# Side-chain swaps in a minibinder against holo-[acyl-carrier-protein] synthase

The target is bacterial holo-[acyl-carrier-protein] synthase: MILGVGLDLIEVSRVESAIRKQGAPFLERIGRPAEHKAAPAKSAASARRAEYWAARFAAKEAFAKALGTGIGATVPFRSVGVVKSASGKPELEYSLELKRVLKRRGVTKAHLSLTHTAQYAAAMVVLEGKGTRGK

The starting minibinder is: GEISLEELLKQLAKDLSKEEREELEKLYKAMEEAMKKTNGSEEDKKIAQAAAKAFMKKFEEIVKANQ

This is the structural model for those sequences.
Amino acid sequence: MILGVGLDLIEVSRVESAIRKQGAPFLERIGRPAEHKAAPAKSAASARRAEYWAARFAAKEAFAKALGTGIGATVPFRSVGVVKSASGKPELEYSLELKRVLKRRGVTKAHLSLTHTAQYAAAMVVLEGKGTRGK
Amino acid sequence: GEISLEELLKQLAKDLSKEEREELEKLYKAMEEAMKKTNGSEEDKKIAQAAAKAFMKKFEEIVKANQ
Repeated sequence: MILGVGLDLIEVSRVESAIRKQGAPFLERIGRPAEHKAAPAKSAASARRAEYWAARFAAKEAFAKALGTGIGATVPFRSVGVVKSASGKPELEYSLELKRVLKRRGVTKAHLSLTHTAQYAAAMVVLEGKGTRGK
Repeated sequence: GEISLEELLKQLAKDLSKEEREELEKLYKAMEEAMKKTNGSEEDKKIAQAAAKAFMKKFEEIVKANQ
């Protein structure tokens, strides 16, 4: 059954400005190792880098909304990230602590959809799990 | 290589009817079109955010009705 849904829409320009103003420390606070490894090289165009990271921000926000908490103590930015499966499809990965939260809430699967334009990134997350009332 | 909303909704076919998935796809496409037409004005931002909100309102209604 569907346990939660979340959507986030973020301006690419906000992410580009944050990267420009704060530099590498900003992304280090936000990104998981796999996300840094997959990111466009620092020599790539700033817009392309901003599009990549905007999609990751949107995914993290959408996930936290789907879980019902938002980004915060239960779901820090670095507790959830986007990776690619062997088939190339985007998937979510989690810290060990967040995996325990998901298990306690009966979440068995997360669906992720990403889309973007030059101006926006959008992410949709749907959490699926065992049908329990009132959790 | 990003997954489309259509592909995501097909994976939820046991929880969402074809009609429900088609309605959600229409609303999501409206959001995507608003995202393409945005040129950075505050009005364009409001249009894209309103489309996202309409999509989410409908999706949450469908999920609650099926519980």

Every structure and binding outcome here comes from prediction, and none from measurement.

Design 1. The starting binder receives A52F and V63A, and predicted affinity falls sharply. Originally, A52 grazes target L7 and L9, while V63 rests on target I2. The altered binder cannot be placed reliably, so contacts cannot explain the loss. Neither swap is kept.

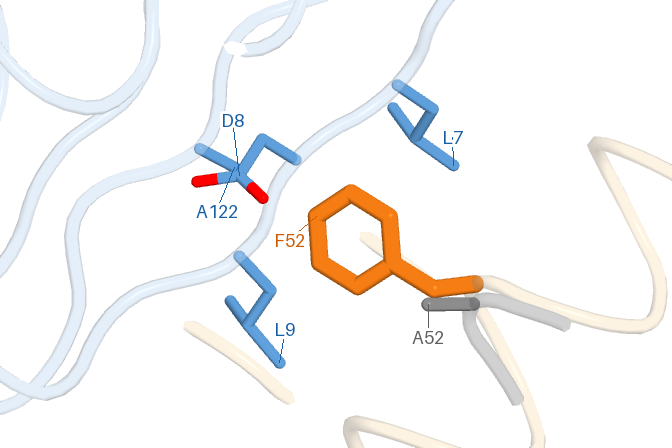
A52F beside target L7, D8, L9 and A122, with the old side chain gray, the new one orange and target residues blue. Only one of the repeated predictions is pictured each time, with dashes for its possible hydrogen bonds; a bond that most other predictions lack is treated as absent in the text.

Design 2. With I3A and T38D, the modelled interface improves. A3 keeps the backbone hydrogen bond to target S113, meets target P90 and adds a backbone-to-backbone bond with target L114, perhaps because a small side chain lets the loop approach the strand. D38 gives up contact with target Q119 but hydrogen-bonds to target Y120. Either swap could be responsible, and both carry forward.

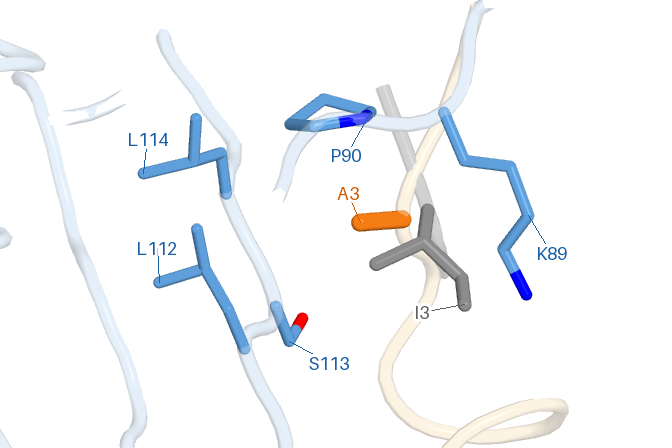
I3A near target P90, S113 and L114.

Design 3. Swapping in M35W and K36I on the second helix is expected to reduce affinity greatly. M35 lies against target L9, T117, Y120 and A122, whereas tryptophan trades T117 and Y120 for T115. The rigid ring may fit less well than flexible methionine, though I36 also loses a glancing contact with target T117. Design 2 stands.

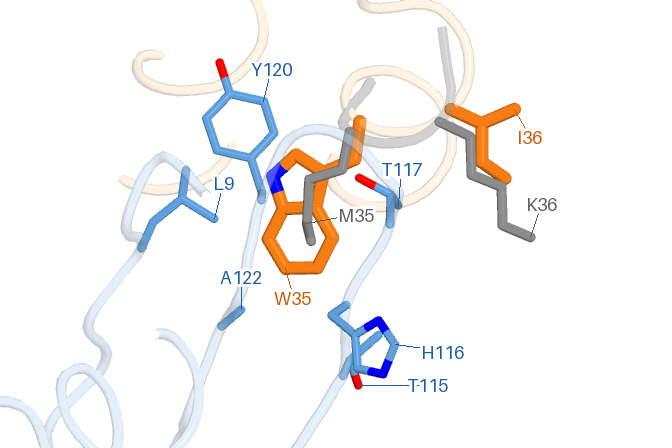
M35W and K36I among target L9, T115, T117, Y120 and A122.

Design 4. The pair L5Y and F55M is inferior by the score and is dropped. Both positions still touch target M124, and Y5 adds packing against target S113 while M55 reaches target L7. Elsewhere, binder Q11 loses a hydrogen bond to target K109 and binder M56 leaves target M124, which may outweigh the gains.

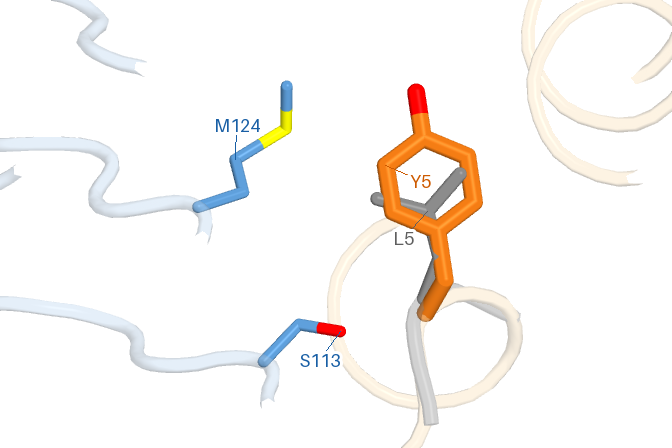
L5Y beside target S113 and M124.

Design 5. After D15P and F59I, predicted affinity falls steeply, and no dependable binding arrangement emerges. In design 2, which remains the best design so far, D15 contacts target M1 and I2, and F59 covers target V5, M124 and V126. Proline may disturb the first helix, and isoleucine may underfill that hydrophobic patch.

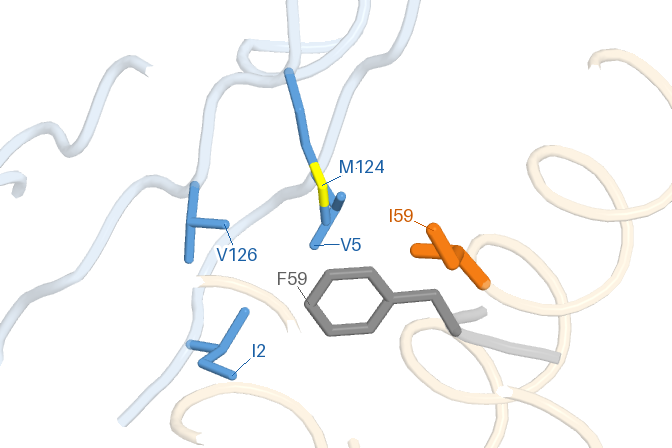
F59I with target I2, V5, M124 and V126.

Design 6. Combining L8Y with V63I gives a design far inferior by the score, so both are discarded. L8 normally nestles among target H111, L112, S113 and V126, and V63 meets target I2. Larger side chains might crowd these sites, but the new complex is too uncertain to show it.

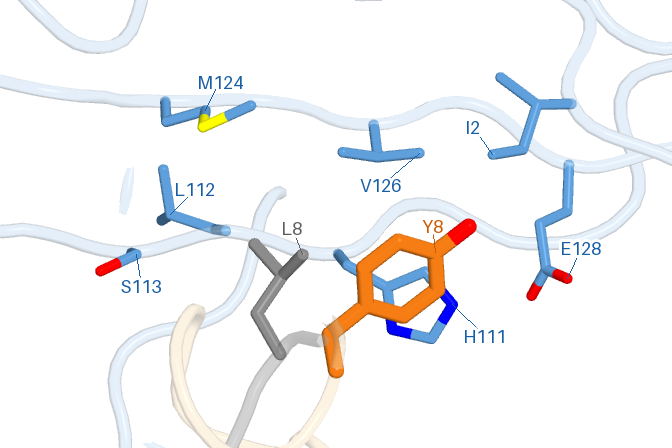
L8Y amid target H111, L112, S113, M124 and V126.

Design 7. L5F and A48V go in together, and predicted affinity rises. F5 retains the backbone hydrogen bond to target S113 and the contact with target M124, while V48 stays against target Y120. The larger hydrophobic groups plausibly fill these sites better. Binder Y28 also gains a hydrogen bond to target T115, and binder M31 and E32 reach target L9 and T115 respectively, although the bond to target K109 goes. This becomes the best design so far.

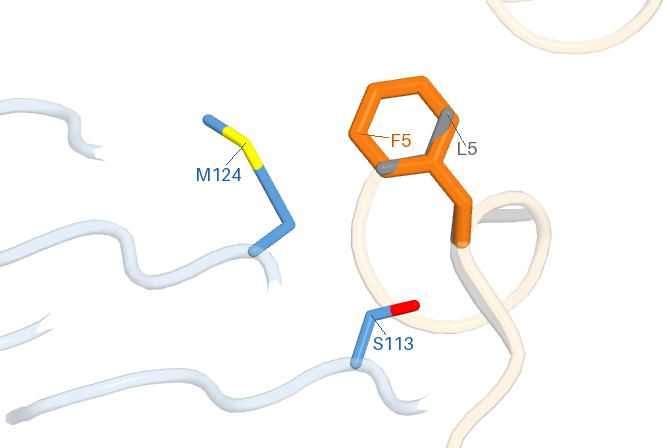
L5F next to target S113 and M124.

Design 8. With S4G and K45I, the modelled interface deteriorates severely. Isoleucine cannot reproduce the salt bridge from binder K45 to target E11. Position 4 only skims target S113 either way, but glycine may loosen the loop, since binder A3 loses its backbone bond to target L114. The pair is set aside.

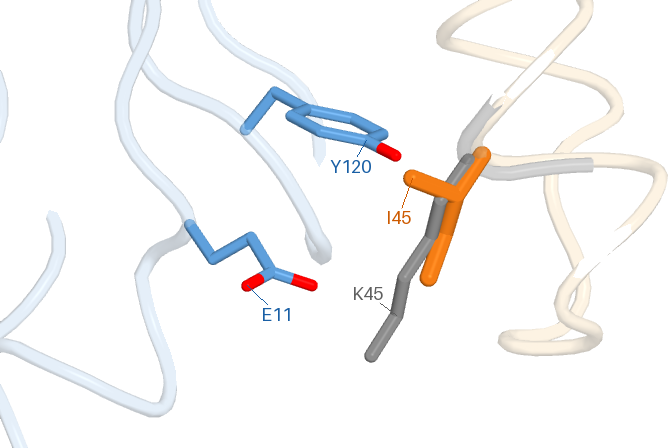
K45I near target E11 and Y120.

Design 9. Q11I and the reversal D38T are expected to reduce affinity substantially. I11 touches target H111 as glutamine does. T38 contacts target Q119 again but lacks aspartate's hydrogen bond to target Y120. That loss may contribute, as may lost packing at target L9, L112 and T115. Design 7 is retained.

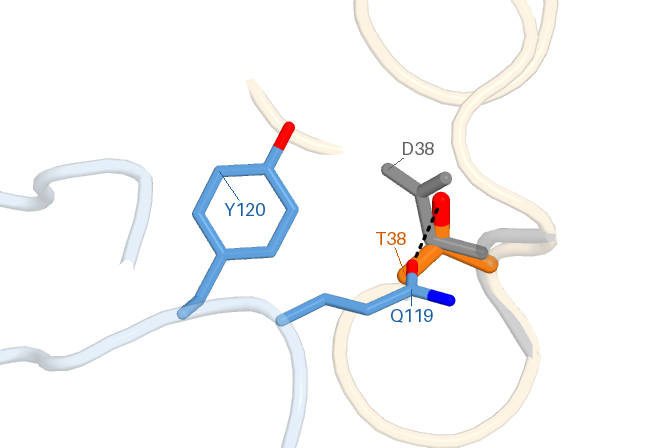
D38T beside target Q119 and Y120.

Design 10. Introducing A3F and A52M makes predicted affinity fall, and neither is adopted. F3 extends to target K89, and M52 adds target L7 to its contact with L9. However, the backbone bond to target L114 disappears, suggesting that extra side-chain contact does not make up for poorer pairing with the strand.

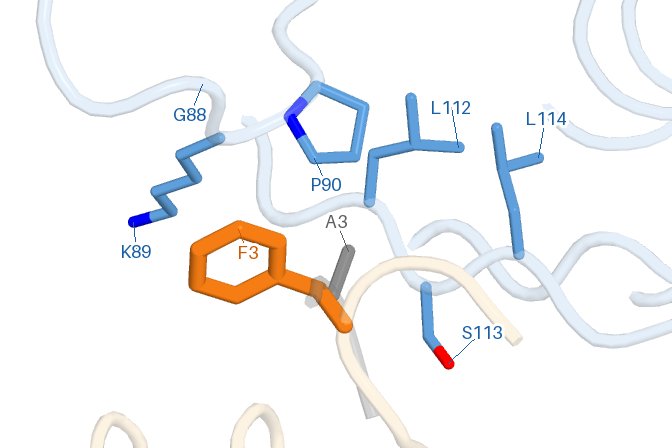
A3F alongside target K89, P90, S113 and L114.

Design 11. F59L with E60V proves far inferior by the score. Leucine still reaches target V5 but falls short of M124 and V126, which the phenylalanine ring spans. Position 60 only brushes target V5 before and after, so the missing ring is the likelier cause. Both swaps are dropped.

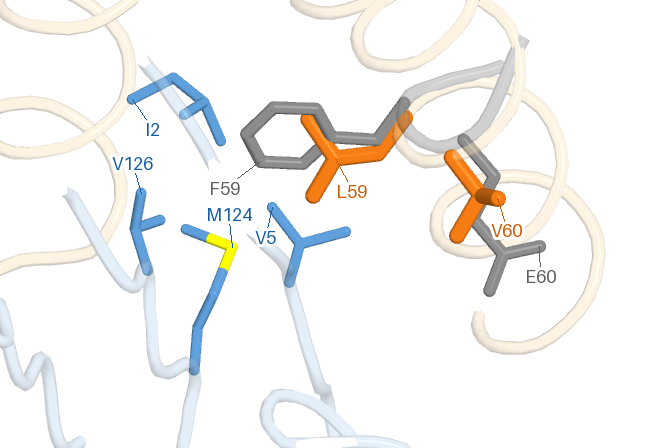
F59L and E60V facing target I2, V5, M124 and V126.

Design 12. When F59L is paired with A52F, the modelled interface again deteriorates greatly. F52 spreads across target L7, D8 and L9, where alanine meets only L9, but L59 once more misses target M124 and V126. An aromatic ring elsewhere on the helix apparently cannot compensate, and design 7 stays.

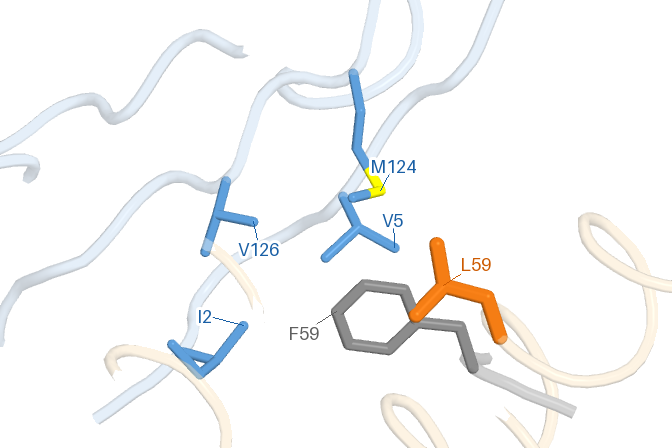
F59L opposite target V5, M124 and V126.

Design 13. Q11L and L12W, both on the first helix, are expected to reduce affinity markedly and are not kept. L11 holds on to target H111, while W12 loses that contact and keeps target I2 and V126. Tryptophan's bulk may displace the helix, as the backbone bonds from binder A3 to target L114 and binder F5 to target S113 vanish.

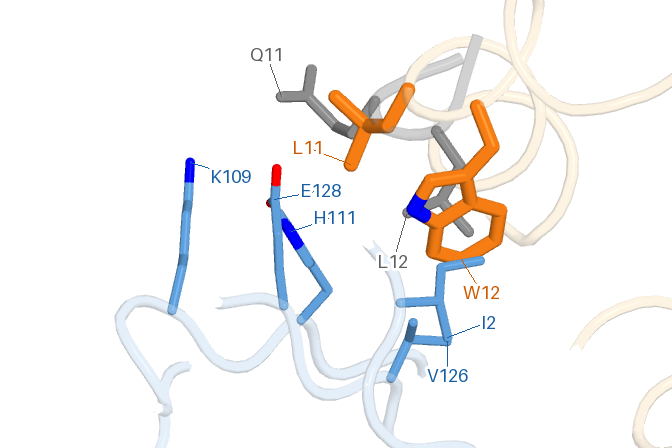
L12W and Q11L near target I2, H111 and V126.

Design 14. S4E and Q49H leave predicted affinity essentially unchanged. E4 skims target S113 just as serine does, and H49 makes only faint contact with target L9, where glutamine has no consistent partner. Both positions appear peripheral, and neither swap carries forward.

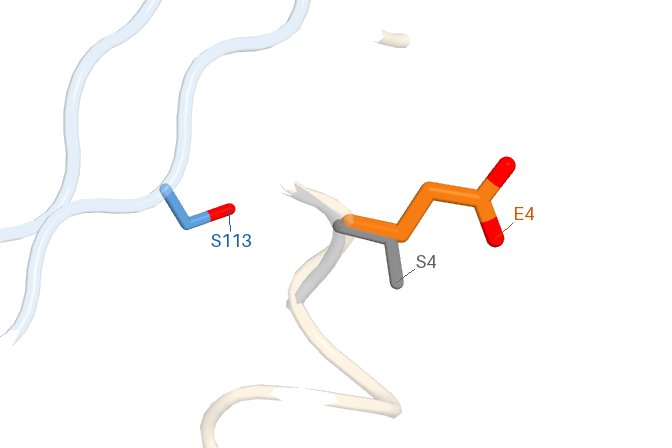
S4E beside target S113.

Design 15. With L12V and N39K, the design is about level by the score. V12 keeps target I2 and H111 but no longer reaches V126, and K39 gains a light touch on target Q119. New contacts from binder L8 to target M124 and binder V63 to target V5 may offset the loss. Design 7 remains the best design so far.

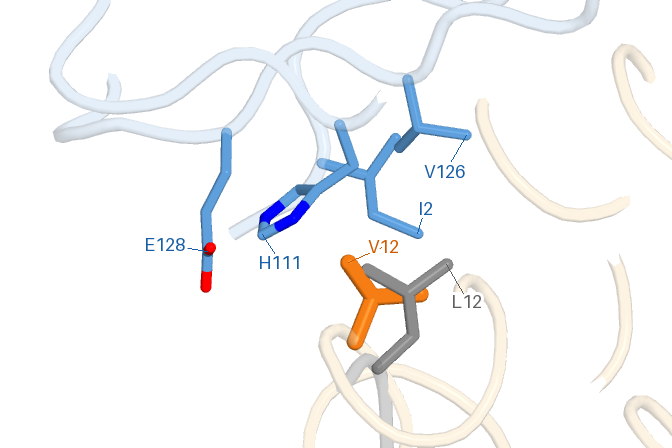
L12V among target I2, H111, V126 and E128.

Design 16. Under F5H and D15M, predicted affinity falls heavily. M15 keeps target M1 and I2 and removes a negative charge beside target E128, which ought to help. Yet the more polar H5 hardly engages target S113 or M124, and binder positions 3 and 5 lose their backbone bonds to S113. This probably outweighs any electrostatic relief, and the pair is discarded.

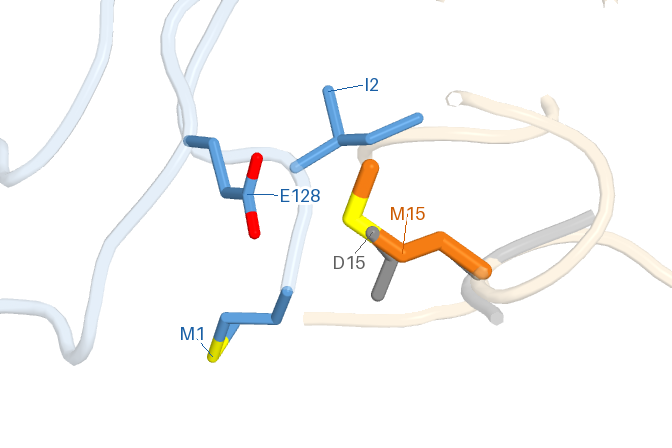
D15M near target M1, I2 and E128.

Design 17. A52F with M56A leaves the modelled interface about as good as before. A56 keeps only target L7, giving up V5, G6 and M124, while F52 extends from target L9 onto L7 and D8. Bulk gained at one position may balance bulk lost a helical turn away. Design 7 is kept.

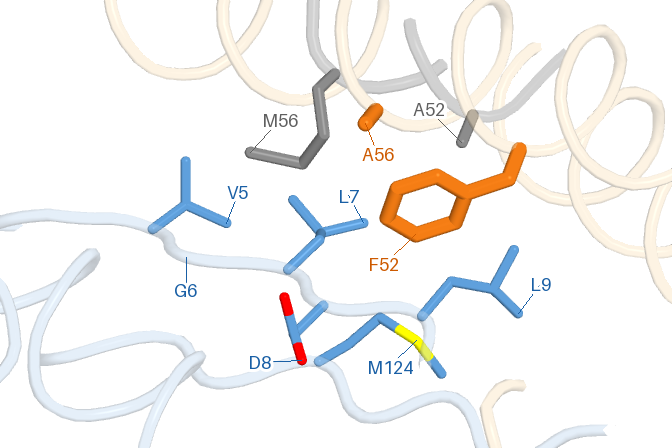
M56A and A52F over target V5, G6, L7, D8, L9 and M124.

Design 18. The reversal F5L, together with L16A, is far inferior by the score. L5 loses its hold on target S113 and M124, and A16 no longer reaches target I2. Because leucine at position 5 makes those contacts in design 2, shortening L16 may help unseat the first helix, though neither swap is tested alone.

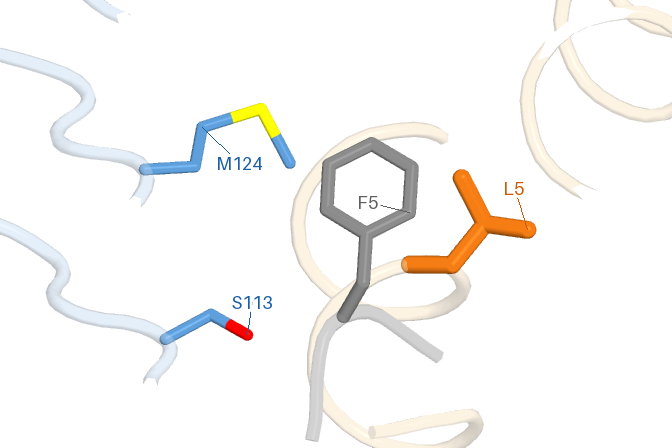
F5L with target S113 and M124.

The best design overall is design 7, which carries I3A, L5F, T38D and A48V. Its complex is confidently modelled, and its predicted affinity is far above that of the starting binder.

Its sequence is: GEASFEELLKQLAKDLSKEEREELEKLYKAMEEAMKKDNGSEEDKKIVQAAAKAFMKKFEEIVKANQ

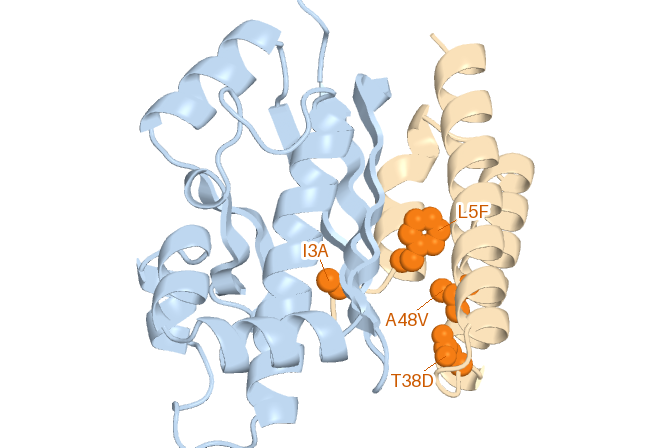
The whole final complex, with the target pale blue, the binder pale orange and side chains that differ from the start as orange spheres.

Against this target, the predictions favor a binder that covers the strands with hydrophobic side chains and secures that cover with polar bonds. Alanine at binder position 3 and phenylalanine at 5 go with backbone bonding to target S113 and L114. Binder L8, L16, V63 and a moderate aliphatic residue at 12 cover the region around target I2, H111 and V126, while aromatic F59 spans target V5, M124 and V126. Around target Y120, the preferred set is flexible M35, hydrogen-bonding D38 and compact V48, with positively charged K45 pairing with target E11. Binder positions 52 and 56 seem able to trade bulk.

The predictions disfavor designs with large rings at binder positions 3, 8, 12 or 35, proline in the first helix, a smaller side chain at 16 or 59, or no charge at 45. Since the swaps come in pairs, each of these single-position preferences remains an inference.